Q: What surface of the target, coatomer subunit zeta from Tubulinosematidae, does this 74-residue minibinder cover?

Target: MLLIYKSKKQIYCSDKEYIPDDSLFTCINGIVEMSNYFYNDSVFYIENDVGSVNVYHSLTNALLIYISSDRKIINMKHFYKMYSLAVLYGDISVIDQLLKKTDKN

Starting binder: NKEKIKRRYELRIELEKLSKKERKLRVRLEIYIYESGRLLFLLRFTGRIRKEDVKIVFEAAKKLFEKYKKIFEQ

A: It covers a strand and the neighbouring helical face. The binder's third strand pairs with the target's Val43 to Glu47, while its helix lies against the target's Cys27, Met34 and Tyr37. All structures and binding outcomes here are computed, not measured.

Q: The binder's Arg48 contacts target Tyr39 and Asn40, and its helical Leu64 touches target Met34. Would Arg48Phe/Leu64Met be a stronger or weaker candidate?

A: Weaker, the prediction suggests. Phe48 keeps the backbone bond to target Tyr39 but loses the hydrogen bond to Asn40, while Met64 adds target Ile31. Losing that polar contact may matter, but neither mutation is isolated.

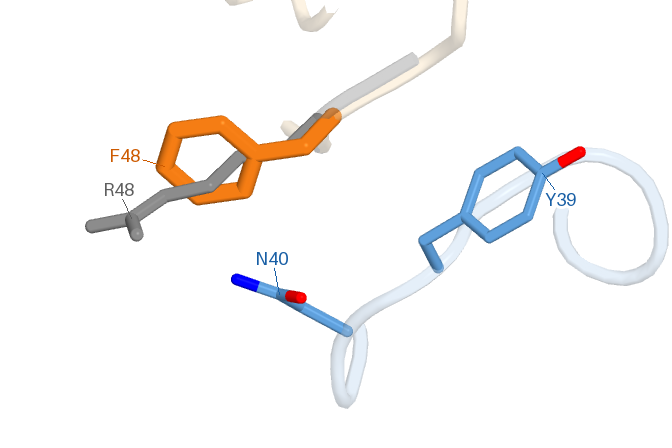
Arg48Phe beside target Tyr39 and Asn40, with the old side chain gray, the new one orange and target residues blue. Only one of the repeated predictions is pictured each time, with dashes for its possible hydrogen bonds; the text counts only contacts that most of the models share.

Q: Arg50, on the third strand, only grazes target Tyr39. Does Arg50Tyr make the binder stickier?

A: Yes, it is predicted to be stickier and becomes the running best. Tyr50 rests against target Tyr39, probably giving that ring a better packing partner than flexible arginine.

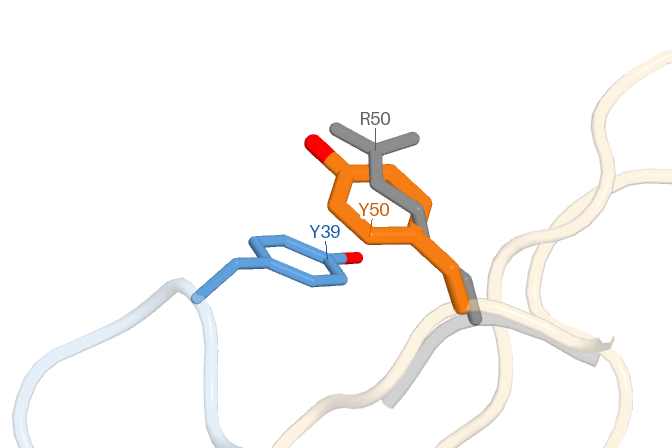
Arg50Tyr beside target Tyr39.

Q: Ile56, in the helix, leans on target Tyr37. Is Ile56Thr a stronger binder?

A: No, it is predicted to bind about as well, so Ile56 stays. Threonine, also branched, still reaches target Tyr37 and apparently suffices.

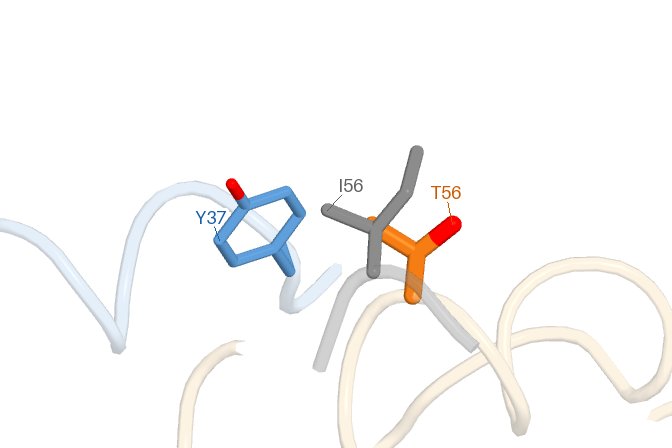
Ile56Thr beside target Tyr37.

Q: Leu42 and Arg44 bond to the backbone of target Glu47 and Tyr45, respectively, and Leu42 also touches Tyr45. Is Leu42Phe/Arg44Tyr better than the running best?

A: No, they are on par in the prediction, so neither is kept. Both rings contact target Tyr45, and Phe42 also meets Glu47. The backbone bonds persist and may matter more than added packing.

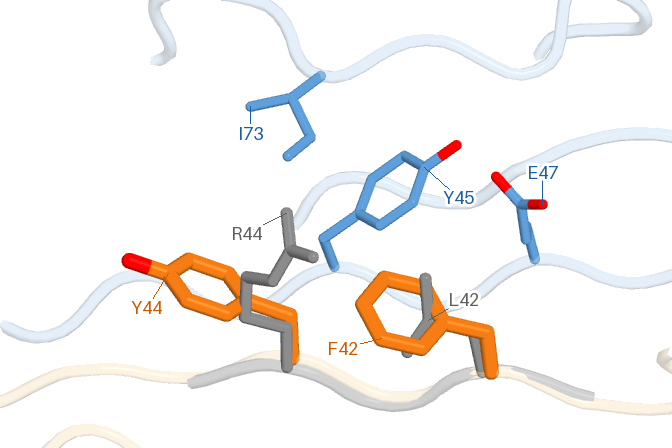
Leu42Phe/Arg44Tyr with target Tyr45, Glu47 and Ile73.

Q: Leu40 brushes target Glu47, Asn48 and Asp49, while helical Tyr68 hydrogen-bonds to the backbone of target Cys27. Does Leu40Lys/Tyr68Ile improve binding?

A: Yes, predicted binding goes up, and both enter the running best. Lys40 forms a salt bridge with target Asp49, and Ile68 packs against Cys27. The binder's helix also gains target Thr26 and Ile31. Charge pairing or a closer helix fit could be responsible.

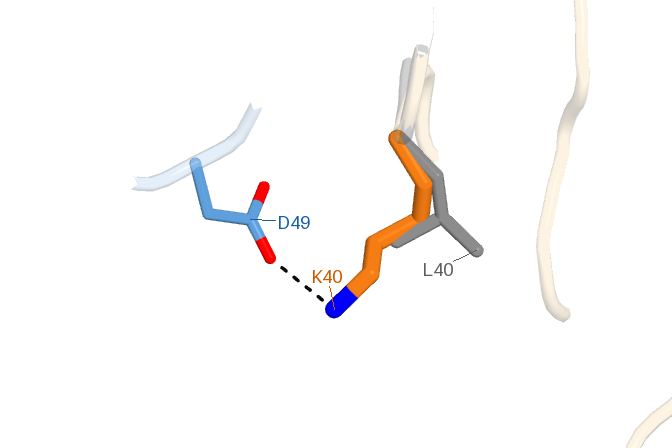
Leu40Lys beside target Asp49.

Q: Arg44 pairs with the backbone of target Tyr45, and Phe45 now touches target Ile31, Met34, Phe38 and Phe44. Would you expect Arg44Lys/Phe45Ala to loosen the hold?

A: No, the modelled hold tightens, making this the running best. Lys44 keeps the pairing, and Ala45 touches only target Phe44. Binder Thr46 gains backbone bonding to target Val43, and binder Lys67 a salt bridge to Glu33. Less bulk may let the strands settle together, though the mutations' effects cannot be separated.

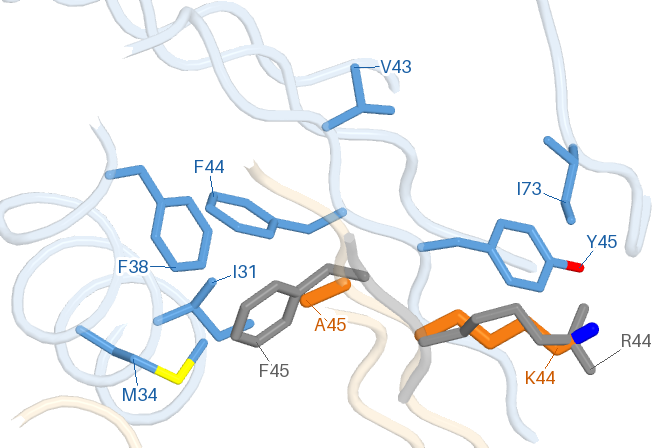
Arg44Lys/Phe45Ala with target Ile31, Met34, Phe38, Phe44 and Tyr45.

Q: Leu39, on the third strand, hardly reaches target Asp49. Would Leu39Pro be a stronger or weaker candidate?

A: Neither; it seems equivalent in the model and is not kept. Pro39 is equally peripheral, and lying outside the paired stretch probably makes proline tolerable.

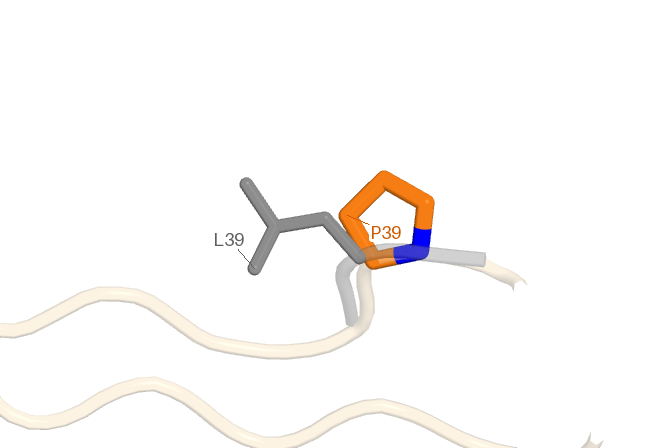
Leu39Pro, with no target residue close enough to be drawn.

Q: On that strand, Phe41 contacts target Cys27 and Ile46, and Ile49 contacts target Phe38. Does Phe41Pro/Ile49Met make the binder stickier?

A: No, it is predicted to be far less sticky. Pro41 merely skims target Glu47, and Met49 skims Tyr37, Phe38 and Tyr39. Both positions lose hydrophobic packing, and proline may distort the strand, so either could be the cause.

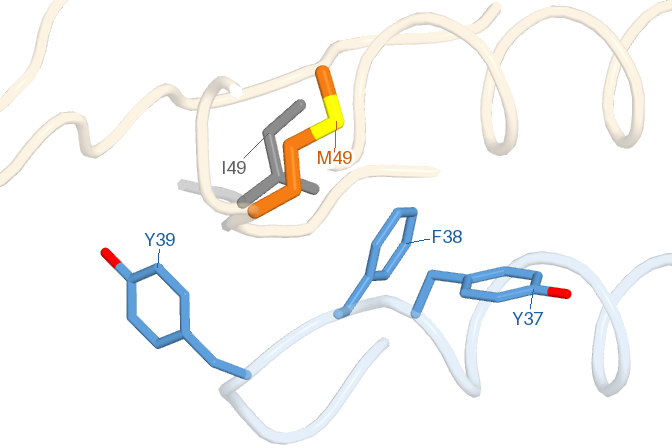
Ile49Met with target Tyr37, Phe38 and Tyr39.

Q: Tyr50 rests on target Tyr39. Is the reversion Tyr50Arg a stronger binder?

A: No, it is predicted to be much weaker, with no reliable bound arrangement. That supports a role for the ring contact, though it does not explain why arginine was tolerated in the starting design.

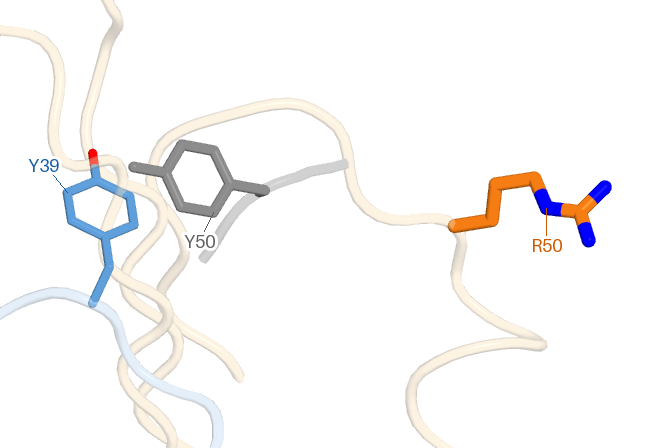
Tyr50Arg laid onto the earlier design's pose, beside target Tyr39.

Q: Strand residue Leu43 contacts target Ile31 and Ile46, and helical Ala60 touches target Met34. Is Leu43Pro/Ala60Trp better than the running best?

A: No, it is a far poorer binder in the prediction. Pro43 trades both isoleucines for target Cys27. Trp60 contacts target Glu33, Met34 and Tyr37, hydrogen-bonding to the last. Proline probably disrupts the paired strand, although tryptophan's bulk could also interfere.

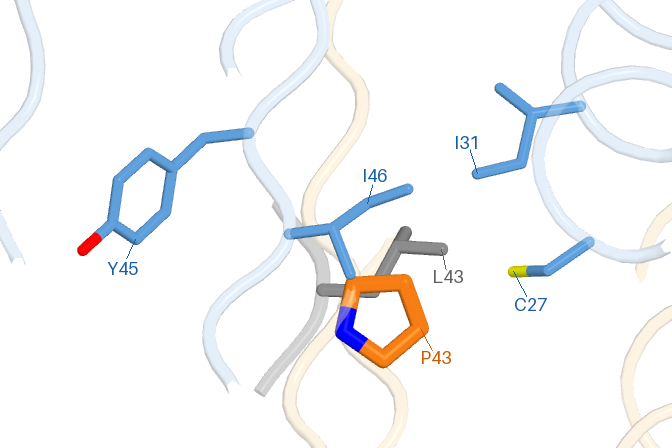
Leu43Pro with target Cys27, Ile31, Tyr45 and Ile46.

Q: Ala61, in the helix, now scarcely touches target Met34. Does Ala61Leu improve binding?

A: No, predicted binding stays about the same, and Ala61 remains. Leu61 reaches target Met34 while binder Leu29 loses it, so one contact may simply replace another.

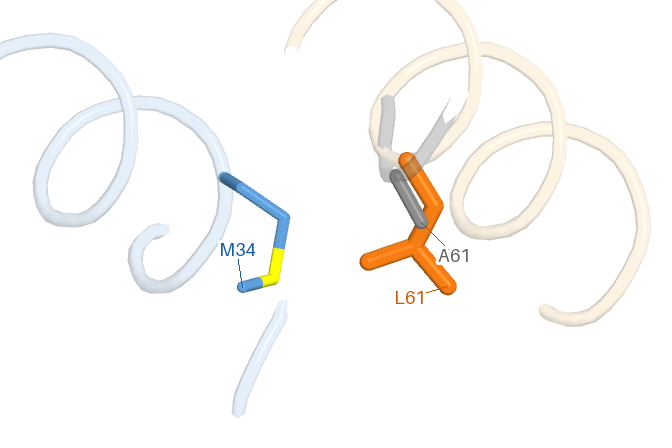
Ala61Leu beside target Met34.

Q: Arg48 packs against target Tyr39 and Asn40, with backbone hydrogen bonds involving both. Would you expect Arg48Pro to loosen the hold?

A: Yes, the modelled hold loosens greatly, and no dependable placement emerges. Proline has no amide hydrogen and restricts the backbone, which likely spoils the bonding here.

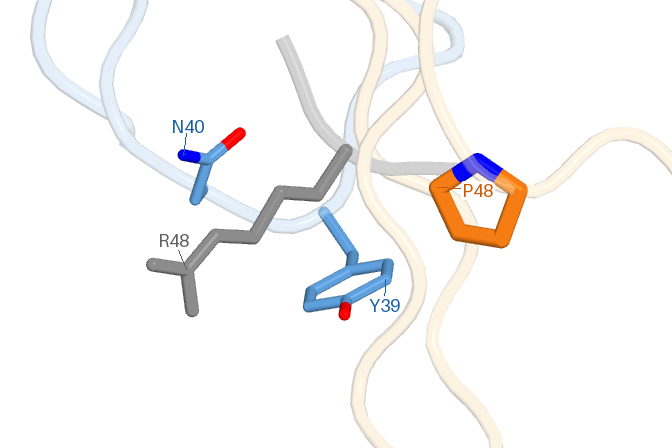
Arg48Pro laid onto the earlier design's pose, beside target Tyr39 and Asn40.

Q: Leu18, on the first strand, grazes target Tyr39, and Leu42 pairs with the backbone of target Glu47. Would Leu18Phe/Leu42Gly be a stronger or weaker candidate?

A: Far weaker, the prediction suggests, with the binder's placement uncertain. Flexible glycine may destabilize the pairing strand, or Phe18 may crowd its surroundings.

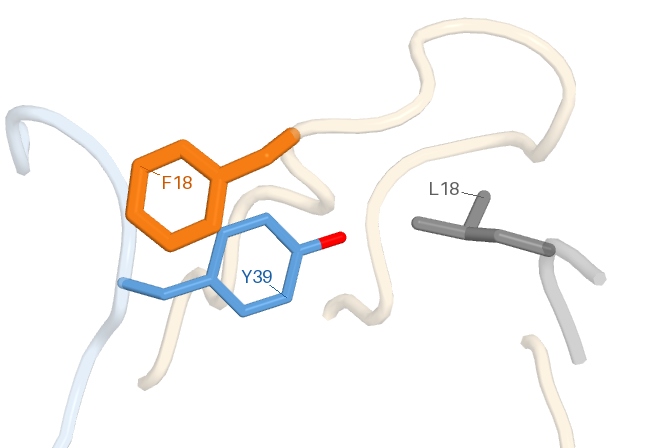
Leu18Phe laid onto the earlier design's pose, beside target Tyr39.

Q: Arg48 still contacts target Tyr39 and Asn40. Does Arg48Glu make the binder stickier?

A: No, it is predicted to be about equally sticky, so arginine stays. Glu48 retains the backbone pairing and hydrogen-bonds to both target residues. Alongside the phenylalanine and proline designs, this suggests hydrogen bonding matters more here than charge.

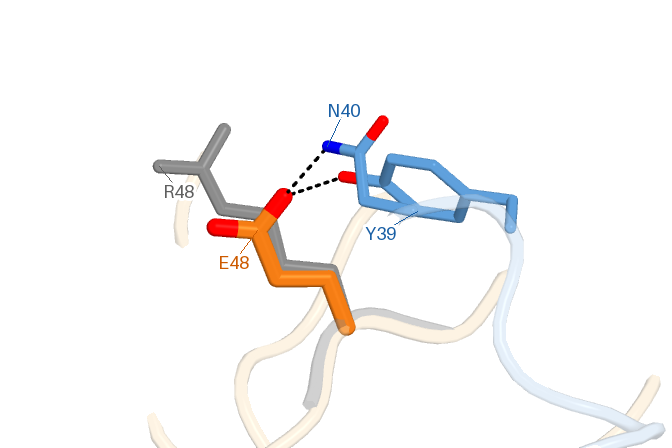
Arg48Glu beside target Tyr39 and Asn40.

Q: Lys40 has its salt bridge to target Asp49. Is Lys40Ala a stronger binder?

A: No, it is predicted to bind about as well, and lysine stays. Ala40 barely meets the target, and binder Lys67 also loses its bridge to Glu33. Both bridges look dispensable, hinting that Tyr68Ile supplied the earlier gain.

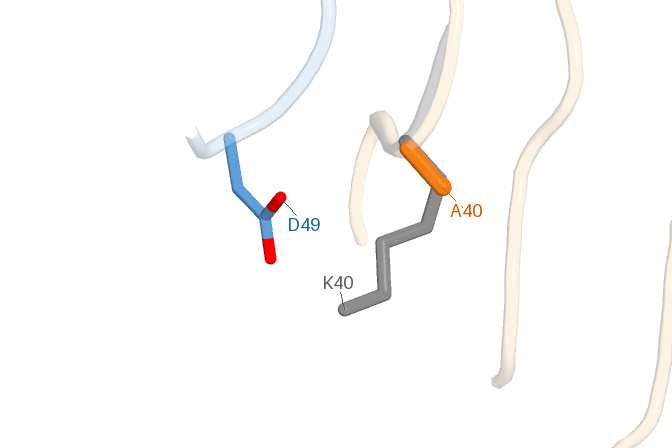
Lys40Ala beside target Asp49.

Q: Lys44 pairs with the backbone of target Tyr45, and Tyr50 contacts target Tyr39. Is Lys44Arg/Tyr50Arg better than the running best?

A: No, it is predicted to be far poorer, without a trustworthy bound arrangement. Tyr50Arg alone does likewise, so this says little about position 44.

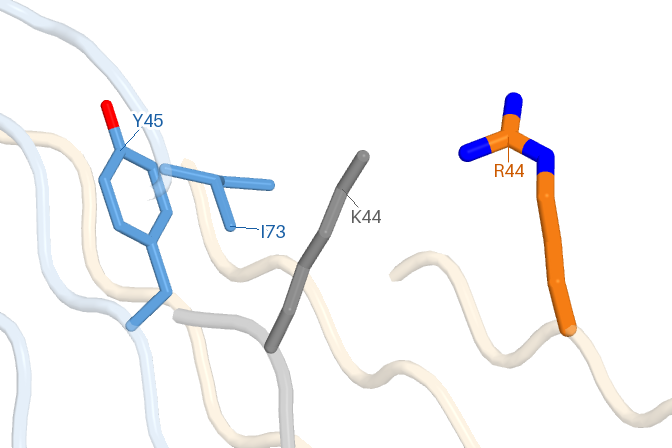
Lys44Arg laid onto the earlier design's pose, beside target Tyr45 and Ile73.

Q: Leu29, on the second strand, touches target Met34, and helical Leu64 touches target Gly30 and Ile31. Does Leu29Phe/Leu64Ile improve binding?

A: No, predicted binding stays about the same, so neither is kept. Phe29 retains target Met34, and Ile64 adds it to its existing contacts. This patch seems to accept different hydrophobic shapes.

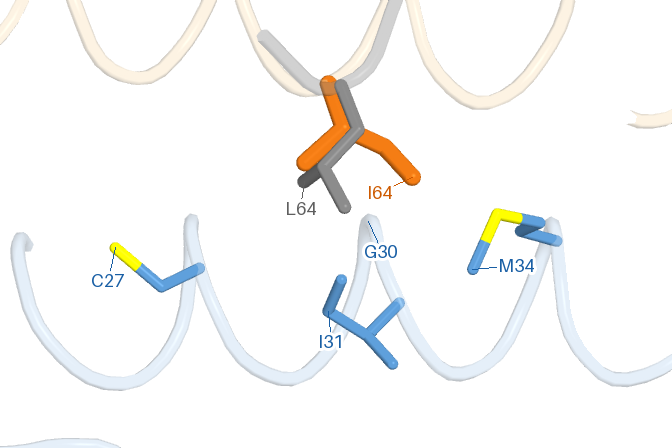
Leu64Ile with target Cys27, Gly30, Ile31 and Met34.

Q: Which design is best overall?

A: The one carrying Leu40Lys/Arg44Lys/Phe45Ala/Arg50Tyr/Tyr68Ile. It is predicted to bind far better than the start, with a confidently modelled interface.

Final binder: NKEKIKRRYELRIELEKLSKKERKLRVRLEIYIYESGRLKFLLKATGRIYKEDVKIVFEAAKKLFEKIKKIFEQ

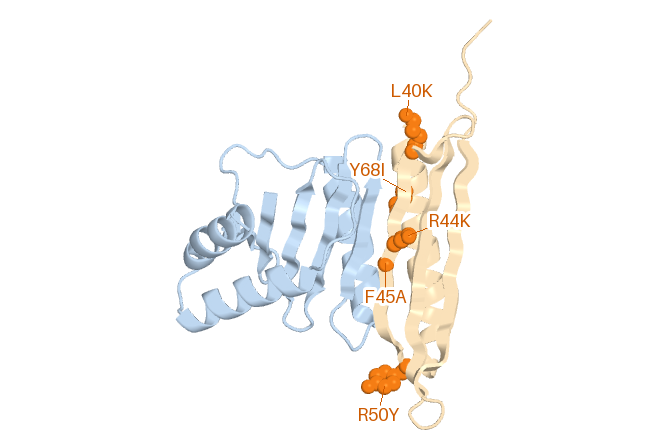
The final complex, with the target pale blue, the binder pale orange and side chains that differ from the start as orange spheres.

Q: What does this target want from a binder?

A: The predictions favor an intact strand, with binder positions 42, 44 and 46 pairing with target Glu47, Tyr45 and Val43. They favor hydrophobic side chains at 41 and 43 against target Ile46 and at 49 against Phe38. Tyrosine at 50, facing target Tyr39, has the clearest individual support, while 48 appears to suit a hydrogen-bonding residue of either charge.

Alanine at 45 and isoleucine at 68, against target Cys27, are favored too, though each arrives with another mutation. Added bulk around target Met34 brings no predicted gain, and the salt bridges appear optional.

The predictions argue against arginine at 50 and proline at 48. Proline at 41 or 43 and glycine at 42 also look worth avoiding, although that evidence comes only from double mutations.